The chemical problem here is a mixed surface. The target is the N-terminal domain of a bacterial type I restriction-modification system subunit M, a protein of the DNA-methylating machinery. Its helices offer greasy patches (M29, F37, L174, I178, F181) interrupted by charge: E30, E153 and E184 are acidic, R40, R145 and K148 basic. A binder has to bury oil against oil while giving each nearby charge a suitable partner. The starting binder is a small helical protein of 89 residues that lays its fourth helix along the target's M29–R40 stretch and its first three helices over other parts of the surface. The structures here are predicted, and the verdicts on binding are computed from them, not measured in a laboratory.

Target sequence: MLTGEIRSQVDSIWNAFWSGGIANPLEVMEQITYLLFIRRLDDAHTLEESKSLLLKIPMTSRVFPAGMNEKGRPYDDLRWSRFKNFAPSEMHTVVGEHVFPFLRTMGGDGSTYAHHMRDARFTIPTPSLLAKVVDMLDKVPMEDRDTKGDLYEYILGKIASAGQNGQFRTPRHLIQLIVDFHAEVTH

Starting binder sequence: SSDLVKELMDMIKEFAKENDSFSPKLREMIEEFMSGEFESSEEVIKALIKILAELVDEMNERDLSDEEWLEYEQMLILFLRLTREMQKQ

Folding the sequences together gives this model.
Amino acid sequence: MLTGEIRSQVDSIWNAFWSGGIANPLEVMEQITYLLFIRRLDDAHTLEESKSLLLKIPMTSRVFPAGMNEKGRPYDDLRWSRFKNFAPSEMHTVVGEHVFPFLRTMGGDGSTYAHHMRDARFTIPTPSLLAKVVDMLDKVPMEDRDTKGDLYEYILGKIASAGQNGQFRTPRHLIQLIVDFHAEVTH
Amino acid sequence: SSDLVKELMDMIKEFAKENDSFSPKLREMIEEFMSGEFESSEEVIKALIKILAELVDEMNERDLSDEEWLEYEQMLILFLRLTREMQKQ
């Protein structure tokens, strides 16, 4: 179970999305998962930097390449540790126009970190909402695996509750698609 | 859209096939979903939520490497996307 402060922060994140026009709890969890994945990529990059310093050798691999991307933005600006401090308008631009395209490209090149991110989607509509969510997520102690799992479990509870209350409906043609998918595979 | 749902199901099947990180229990749950004996929206959503819950439970309970954790997050994203595409708002 999350601490009282962390639980309050997660509730605030949830309420910010809802009031910001993202009413679907599945979309909220999806966007939070992308953001936490992006933060973990920066943690992985930081680990490689630390290994390079400890072993006194050049970095053997980089999560974020050196230099500039194809649009002239430094790859370092795509790191969580950098963009979390940008003004909201710049943060929204960097995340939407640079970070998510990077995830999609990373997923397509056989990287061990992001094999299946080629369809990554940024759907947070406003700079102020993104900045609030990033600030709140940054305060979660993500170095603790139990805390990360508790965050995911808490958000999943909101999805399960919505499902139990009949808030999600699958159209008849999509139910039939699953049935037809099985038939195609078993031929 | 129907095309996106089929694409996501294919991606999930391939990811589960090519990746040894996922538990036998999770693989069985995915295979059962893909075998597709659903009569109602409620059945589909419950099945998908059970898979999401199992992913999260295993992320909490298994001693996953950092690479394995990232693979679980990617599968979680694929199932979140599938669930959203399967439902109306």
């Amino acid at each position: 179970m999350l601490t009282g402060e962390i639980r309050s922060q997660v509730d605030s994140i949830w309420n910010a999305f809802w009031s910001g026009g993202i009413a679907n709890p599945l979309e909220v969890m999806e966007q939070i998962t992308y953001l936490l994945f992006i933060r973990r990529l920066d943690d992985a990059h930081t680990l490689e930097e630390s290994k390079s310093l400890l072993l006194k050798i050049p970095m053997t691999s980089r999560v974020f390449p050196a230099g500039m991307n194809e649009k002239g933005r430094p790859y370092d600006d795509l790191r969580w540790s950098r963009f979390k401090n940008f003004a909201p308008s710049e943060m929204h631009t960097v995340v939407g126009e640079h970070v998510f395209p990077f995830l999609r490209t990373m997923g397509g090149d056989g990287s061990t970190y992001a094999h299946h991110m080629r369809d990554a989607r940024f759907t947070i509509p406003t700079p102020s909402l993104l900045a609030k969510v990033v600030d709140m997520l940054d305060k979660v102690p993500m170095e603790d695996r139990d805390t990360k799992g508790d965050l995911y479990e808490y958000i999943l509870g909101k999805i399960a509750s919505a499902g139990q209350n009949g808030q999600f409906r699958t159209p008849r043609h999509l139910i039939q698609l699953i049935v037809d998918f099985h038939a195609e595979v078993t031929h | 859209s129907s095309d996106l749902v089929k694409e996501l199901m294919d991606m999930i099947k391939e990811f589960a096939k090519e990746n040894d990180s996922f538990s036998p229990k999770l693989r069985e749950m995915i295979e059962e979903f893909m075998s597709g004996e659903f009569e109602s929206s409620e059945e589909v959503i419950k099945a998908l939520i059970k898979i999401l819950a199992e992913l999260v439970d295993e992320m909490n309970e298994r001693d996953l490497s950092d690479e394995e954790w990232l693979e679980y997050e990617q599968m979680l994203i694929l199932f979140l996307r599938l669930t959203r595409e399967m439902q109306k708002q």

Q: Binder Q87 sits near the end of helix 4, against the target's F168. For binding to the target, is the Q87R design an upgrade or a downgrade?

A: A downgrade, by prediction. R87 keeps its contact with F168 and its side chain adds a hydrogen bond to the backbone of the target's Q167. Elsewhere, however, binder K6 loses its salt bridge with E184, and F33 and M86 lose greasy contacts with I178 and L174. Probably the one new bond doesn't repay those losses. Q87 stays.

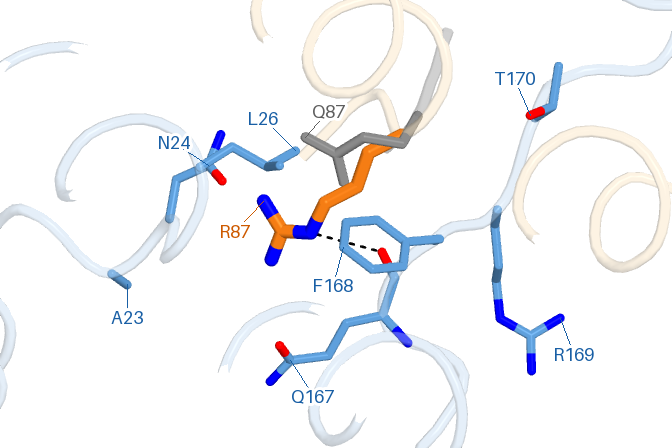
Close-up of Q87R, with the old side chain in gray, the new one in orange and target residues including Q167, F168 and R169 in blue. These views use one predicted model apiece and draw its polar contacts as dashes; the text follows the consensus of the predictions, so the two can differ.

Q: L76 lies mid-helix 4, between the target's M29 and Y152. Explain how L76W changes binding to the target.

A: It is predicted to leave binding about as it is. W76 gives up M29 but reaches T33, with a hydrogen bond, and L156, while still touching Y152. Against that, binder R81 loses its salt bridge with D119 and N60 its hydrogen bond to E153. Gains and losses seem to cancel. The best design so far keeps L76.

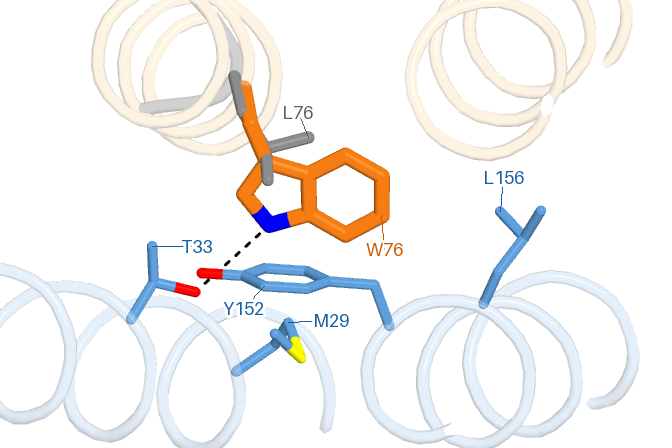
Close-up of L76W beside the target's M29, T33, Y152 and L156.

Q: Three swaps come together: E7A in helix 1, S41F in helix 3 and R81H in helix 4. Estimate whether they improve, impair or maintain binding.

A: They likely impair it. E7 sits near the target's D119, a like charge that A7 removes. S41 holds the backbone of T170 through its side chain; F41 finds no lasting contact. R81 bridges to D119 and lies against E30, whereas H81 only touches D119. The pose also shifts, costing the K6–E184 salt bridge. Losing charge pairing may matter, but the three swaps can't be told apart. None is kept.

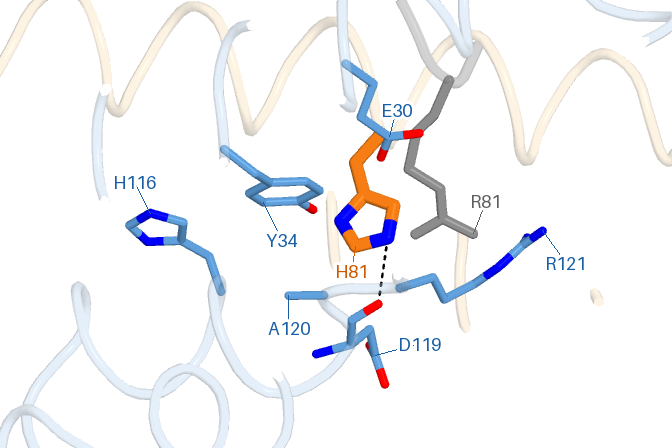
Close-up of R81H beside the target's E30, H116, D119 and R121.

Q: Next, S35D in helix 2, L52N in helix 3 and L80M in helix 4. Does this design bind the target less well than the best design so far?

A: Yes, far less well, according to the prediction. Before the swaps, S35 touches H182, L52 meets L156 and L80 meets M29. Afterwards the model can't place the binder with any confidence, so there are no new contacts to read. One plausible contributor is L52N, which offers a polar side chain to a greasy neighbor, but the trio is not separated. All three swaps are dropped.

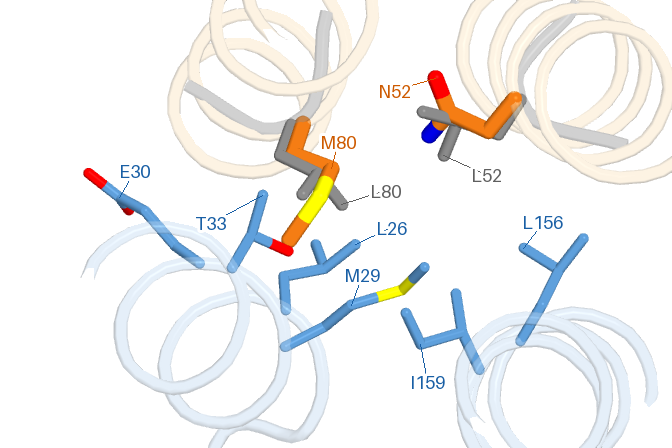
Close-up of L80M and L52N, with the variant laid onto the earlier design's pose, near the target's M29, E30 and L156.

Q: Now F38A in a loop, with E73F and K88Q in helix 4. How would you characterise the impact of these swaps on the bound state?

A: The bound state is predicted to be destabilised. F38 covers the target's I178; E73 lies along F37 and hydrogen-bonds to Y152; K88 touches P171 and pairs backbone to backbone with R169. After the swaps the model has no trustworthy placement. Alanine offers much less greasy surface than phenylalanine, and F73 can't keep the hydrogen bond of E73, so either could contribute. The best design so far is unchanged.

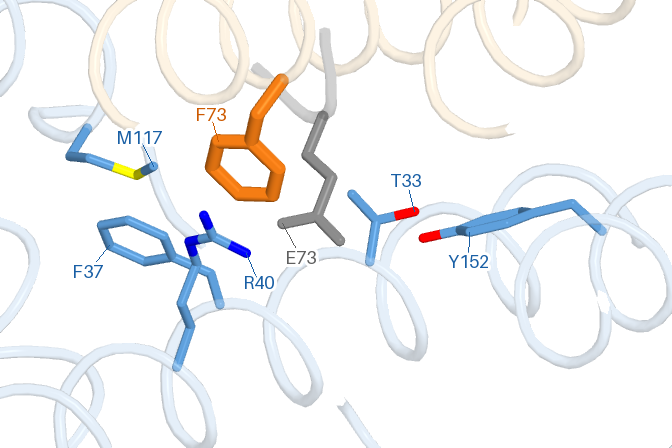
Close-up of E73F beside the target's F37, R40 and Y152.

Q: E18 sits in helix 1 at the rim of the interface, only grazing the target's H116. For binding to the target, is the E18I design an upgrade or a downgrade?

A: Neither; the prediction is a sideways move. I18 grazes H116 just as E18 does. Around it, F15 gains H115 and Q87 a hydrogen bond to N24, while K6 loses its salt bridge with E184 and V5 and F33 lose greasy contacts. A side chain that hardly meets the target probably has little to change. E18 stays.

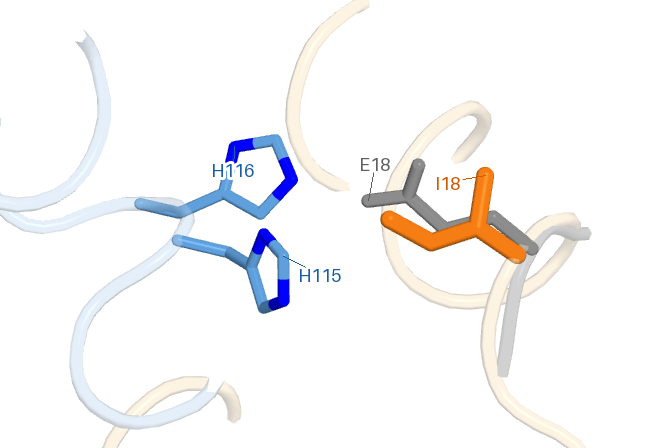
Close-up of E18I, with the old binder laid onto the new pose, near the target's H115 and H116.

Q: W69 starts off against the target's K148, near the beginning of helix 4. Explain how W69F changes binding to the target.

A: It boosts predicted binding. F69 now touches R40 and Y152, and its neighbor E73 forms a salt bridge with R40. The cost is L52's contact with L156 and a backbone hydrogen bond from M86 to T170. The smaller ring may simply fit this spot better. W69F is carried forward as part of the new best design so far.

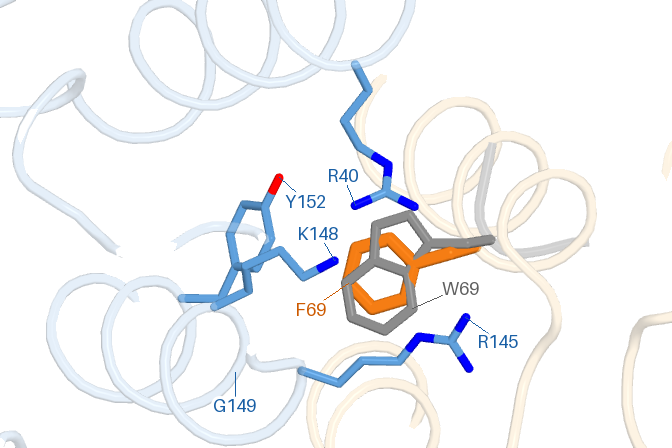
Close-up of W69F beside the target's R40, K148 and Y152.

Q: Building on F69, take F15L in helix 1, L64A in a loop and L76R in helix 4 together. Estimate whether they improve, impair or maintain binding.

A: They likely impair it. L15 loses the contact F15 has with the target's H116, and A64 loses the backbone hydrogen bond to R145. R76 gives up M29, though it gains T33 and I155 and keeps Y152. The pose shifts as well, and M9 leaves I178. Arginine's charge may suit this partly greasy spot poorly, but the blame can't be divided among the three. None is kept.

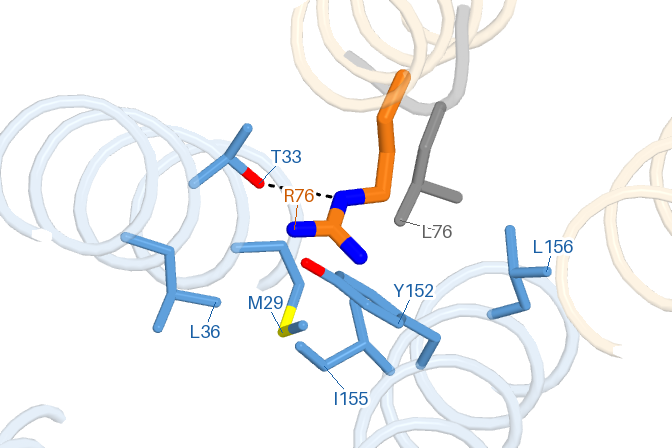
Close-up of L76R beside the target's M29, T33, Y152 and I155.

Q: Then S41Y in helix 3, L64M in a loop and L80D in helix 4. Does this design bind the target less well than the best design so far?

A: Yes, far less well, as predicted. The old S41 bonds to the backbone of T170, L64's backbone bonds to R145, and L80 rests on M29 and E30. With the swaps, the model finds no placement it trusts. D80 would bring a negative charge to greasy M29 and acidic E30, a likely handicap, though the other two swaps may share in the result. The best design so far stands.

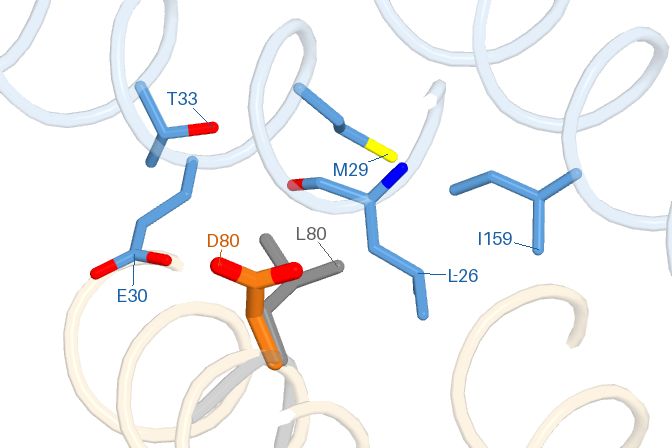
Close-up of L80D, with the variant laid onto the earlier design's pose, near the target's L26, M29 and E30.

Q: The same position again, now alone: L80V. How would you characterise the impact of this swap on the bound state?

A: The bound state is predicted to be stabilised. V80 still touches M29 and E30 and adds the target's L26. E73 gains a salt bridge with K148, yet F69 loses R40 and Y152, and Q74 exchanges F37 for H116. This mixed ledger doesn't clearly explain the gain; it does show that a smaller greasy side chain is tolerated here. L80V is carried forward.

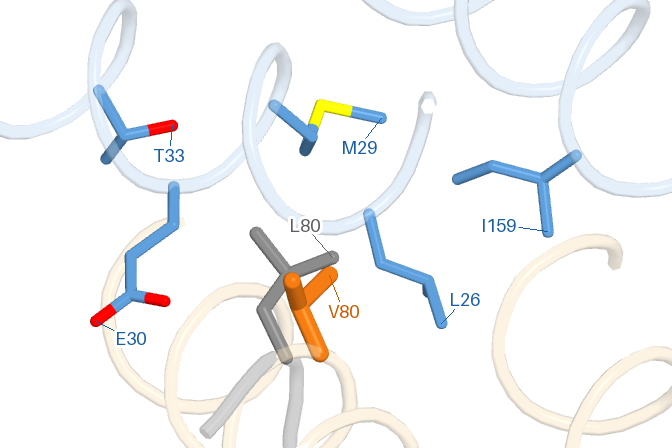
Close-up of L80V beside the target's L26, M29 and E30.

Q: N60, near the end of helix 3, touches the target's G149. For binding to the target, is the N60K design an upgrade or a downgrade?

A: Neither; binding is predicted to hold about level. K60 keeps G149 and adds salt bridges with D150 and E153, just what a positive charge should do beside two acids. Yet Q87 loses its hydrogen bond to the backbone of R169, and D57 ends up near E153, its like charge. The contacts don't fully explain why the new bridges bring no net gain. N60 stays.

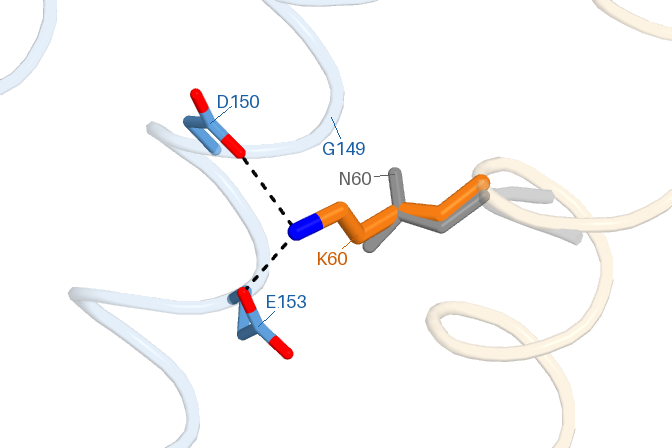
Close-up of N60K beside the target's G149, D150 and E153.

Q: Three swaps in the binder: L26V in helix 2, and V80L and R84I in helix 4. Explain how they change binding to the target.

A: Together they boost predicted binding. Binder residue 26 has no lasting target contact either way. L80 returns, resting on M29 and E30. R84 has salt bridges with E27 and E30; I84 gives these up but still lies against both, and against the target's L26. A greasy side chain may suit that L26 well, but the swaps are not isolated. All three are carried forward.

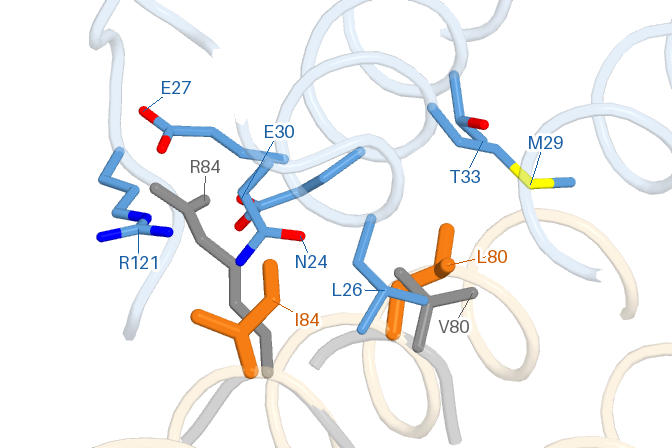
Close-up of R84I and V80L beside the target's L26, E27, M29 and E30.

Q: N60K returns, this time with E71K and L76M in helix 4. Estimate whether the set improves, impairs or maintains binding.

A: It likely maintains it. K60 again bridges to D150 and E153, replacing N60's hydrogen bond to E153. Residue 71 has no steady contact before or after. M76 keeps M29 and Y152 and adds T33, a modest change between two greasy, flexible side chains. V5, meanwhile, loses L177. The level result agrees with N60K on its own. None of the three is adopted.

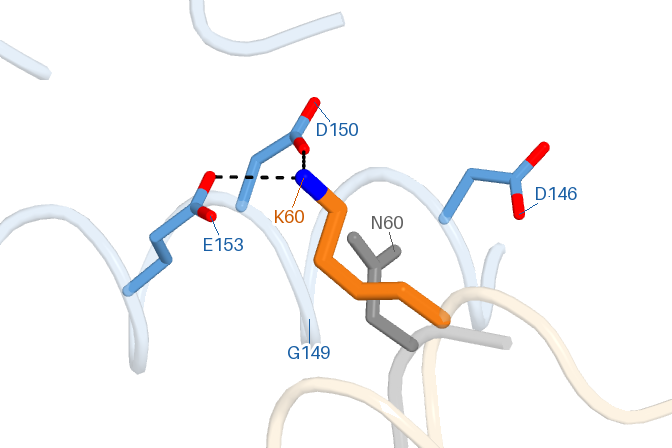
Close-up of N60K beside the target's D146, G149, D150 and E153.

Q: Now E7S in helix 1, with E54A and E58D in helix 3. Does this design bind the target less well than the best design so far?

A: No, it is predicted to bind better. E7 bridges to the target's R118 but sits close to D119, a like charge; S7 keeps a hydrogen bond to R118 without that clash of charges. A54 just grazes F181, and residue 58 stays out of contact. The pose shifts: A53 meets F181, K46 meets L177 and D66 bridges to K148, while V5 and M9 lose greasy contacts. Which swap matters most is unresolved. All three are carried forward.

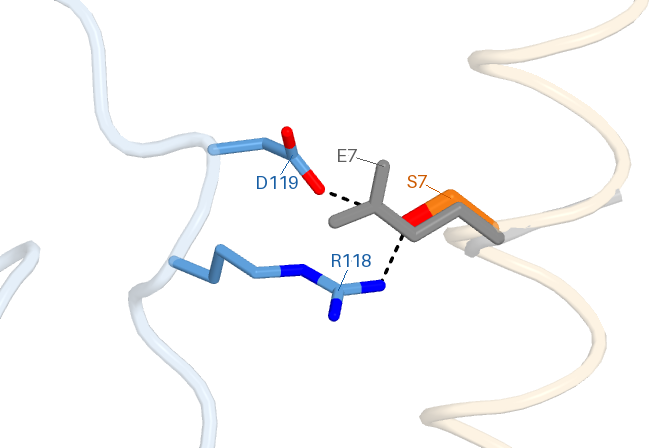
Close-up of E7S, with the old binder laid onto the new pose, near the target's R118 and D119.

Q: E73, mid-helix 4, lies among the target's F37, R40 and Y152. How would you characterise the impact of E73L on the bound state?

A: The bound state is predicted to be destabilised. L73 keeps F37 and Y152 but loses the salt bridge with R40 and the hydrogen bond to Y152. D66 turns from K148 to R40, and F69 loses Y152. Here the swap stands alone, so the inference is firmer: a greasy side chain can't replace the charge that pairs with R40. E73 stays.

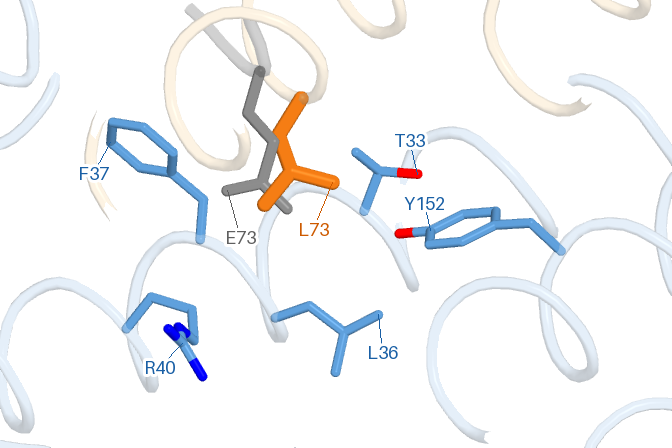
Close-up of E73L beside the target's F37, R40 and Y152.

Q: L80 rests on the target's M29 and E30. For binding to the target, is the L80F design an upgrade or a downgrade?

A: A downgrade, by prediction. F80 keeps both contacts and even adds L26, but the pose shifts, and K46 and A53 lose L177 and F181. The larger ring may push the helix out of its best seat. L80 is retained.

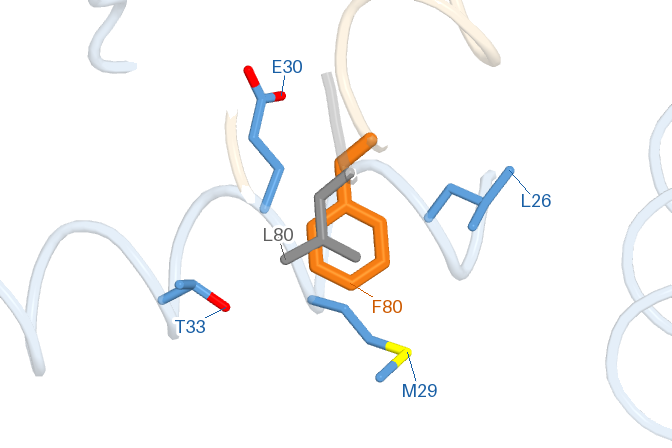
Close-up of L80F beside the target's L26, M29, E30 and T33.

Q: L80F comes back, joined by I45V and K46R in helix 3. Explain how the set changes binding to the target.

A: It erodes predicted binding heavily. V45 and R46 both touch L177, and F80 again gains L26, but V56 loses Y152 and E153, and I84 loses E30. L80F alone is already predicted to be harmful; how the other two swaps add to that can't be separated. The best design so far is left as it was.

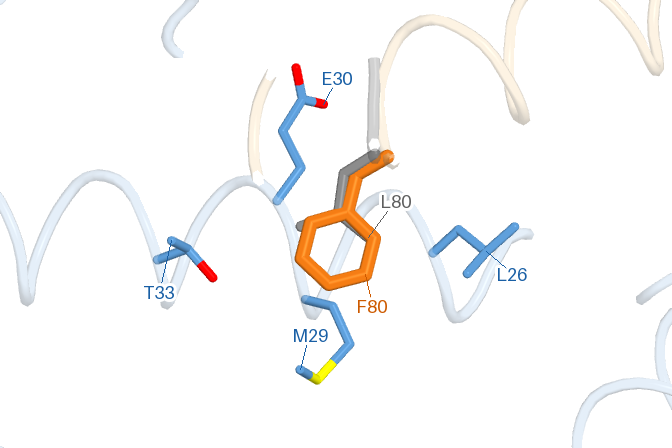
Close-up of L80F, from the set with I45V and K46R, beside the target's L26, M29, E30 and T33.

Q: Which design is the overall best, and how does it differ from the start?

A: It is the one completed by E7S, E54A and E58D, which also carries W69F, L26V and R84I, with leucine back at position 80. It is predicted to bind far better than the starting design.

Final binder sequence: SSDLVKSLMDMIKEFAKENDSFSPKVREMIEEFMSGEFESSEEVIKALIKILAALVDDMNERDLSDEEFLEYEQMLILFLRLTIEMQKQ

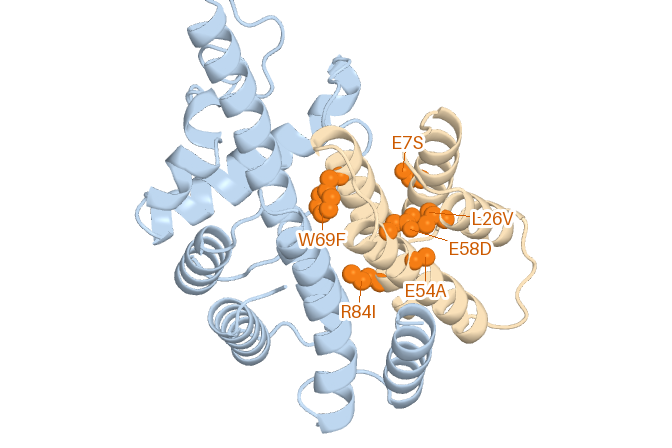
The whole final complex, with the target in pale blue, the binder in pale orange and the side chains that differ from the start as orange spheres.

Q: What does this target want from a binder?

A: The predictions favor a fourth helix that carries much of the interface. Position 80 wants a compact greasy side chain over M29 and E30: leucine and valine both serve, phenylalanine alone hurts, and aspartate appears only in a failed set. Position 69 favors phenylalanine over tryptophan beside R40, K148 and Y152. Position 73 should stay glutamate, to pair with R40 and hydrogen-bond to Y152. Position 76 accepts leucine, tryptophan or probably methionine near Y152; arginine is doubtful, having been tested only in company. Position 84 seems to welcome isoleucine against the target's L26, and position 7 serine near R118 and D119, though both arrived with other swaps. Q74, untouched throughout, reaches the backbone of Y113, H115 and H116 in the final model.

On helix 3, I49, A53 and V56 give greasy cover to I178, F181 and Y152, and lysine at position 60 adds salt bridges without a predicted gain. What the predictions advise against is bulk at position 80, the loss of the negative charge at 73 and arginine at 87. Large aromatic side chains at position 41 are suspect too, but were never tried alone. A new contact is worth having only if the rest of the interface stays in place.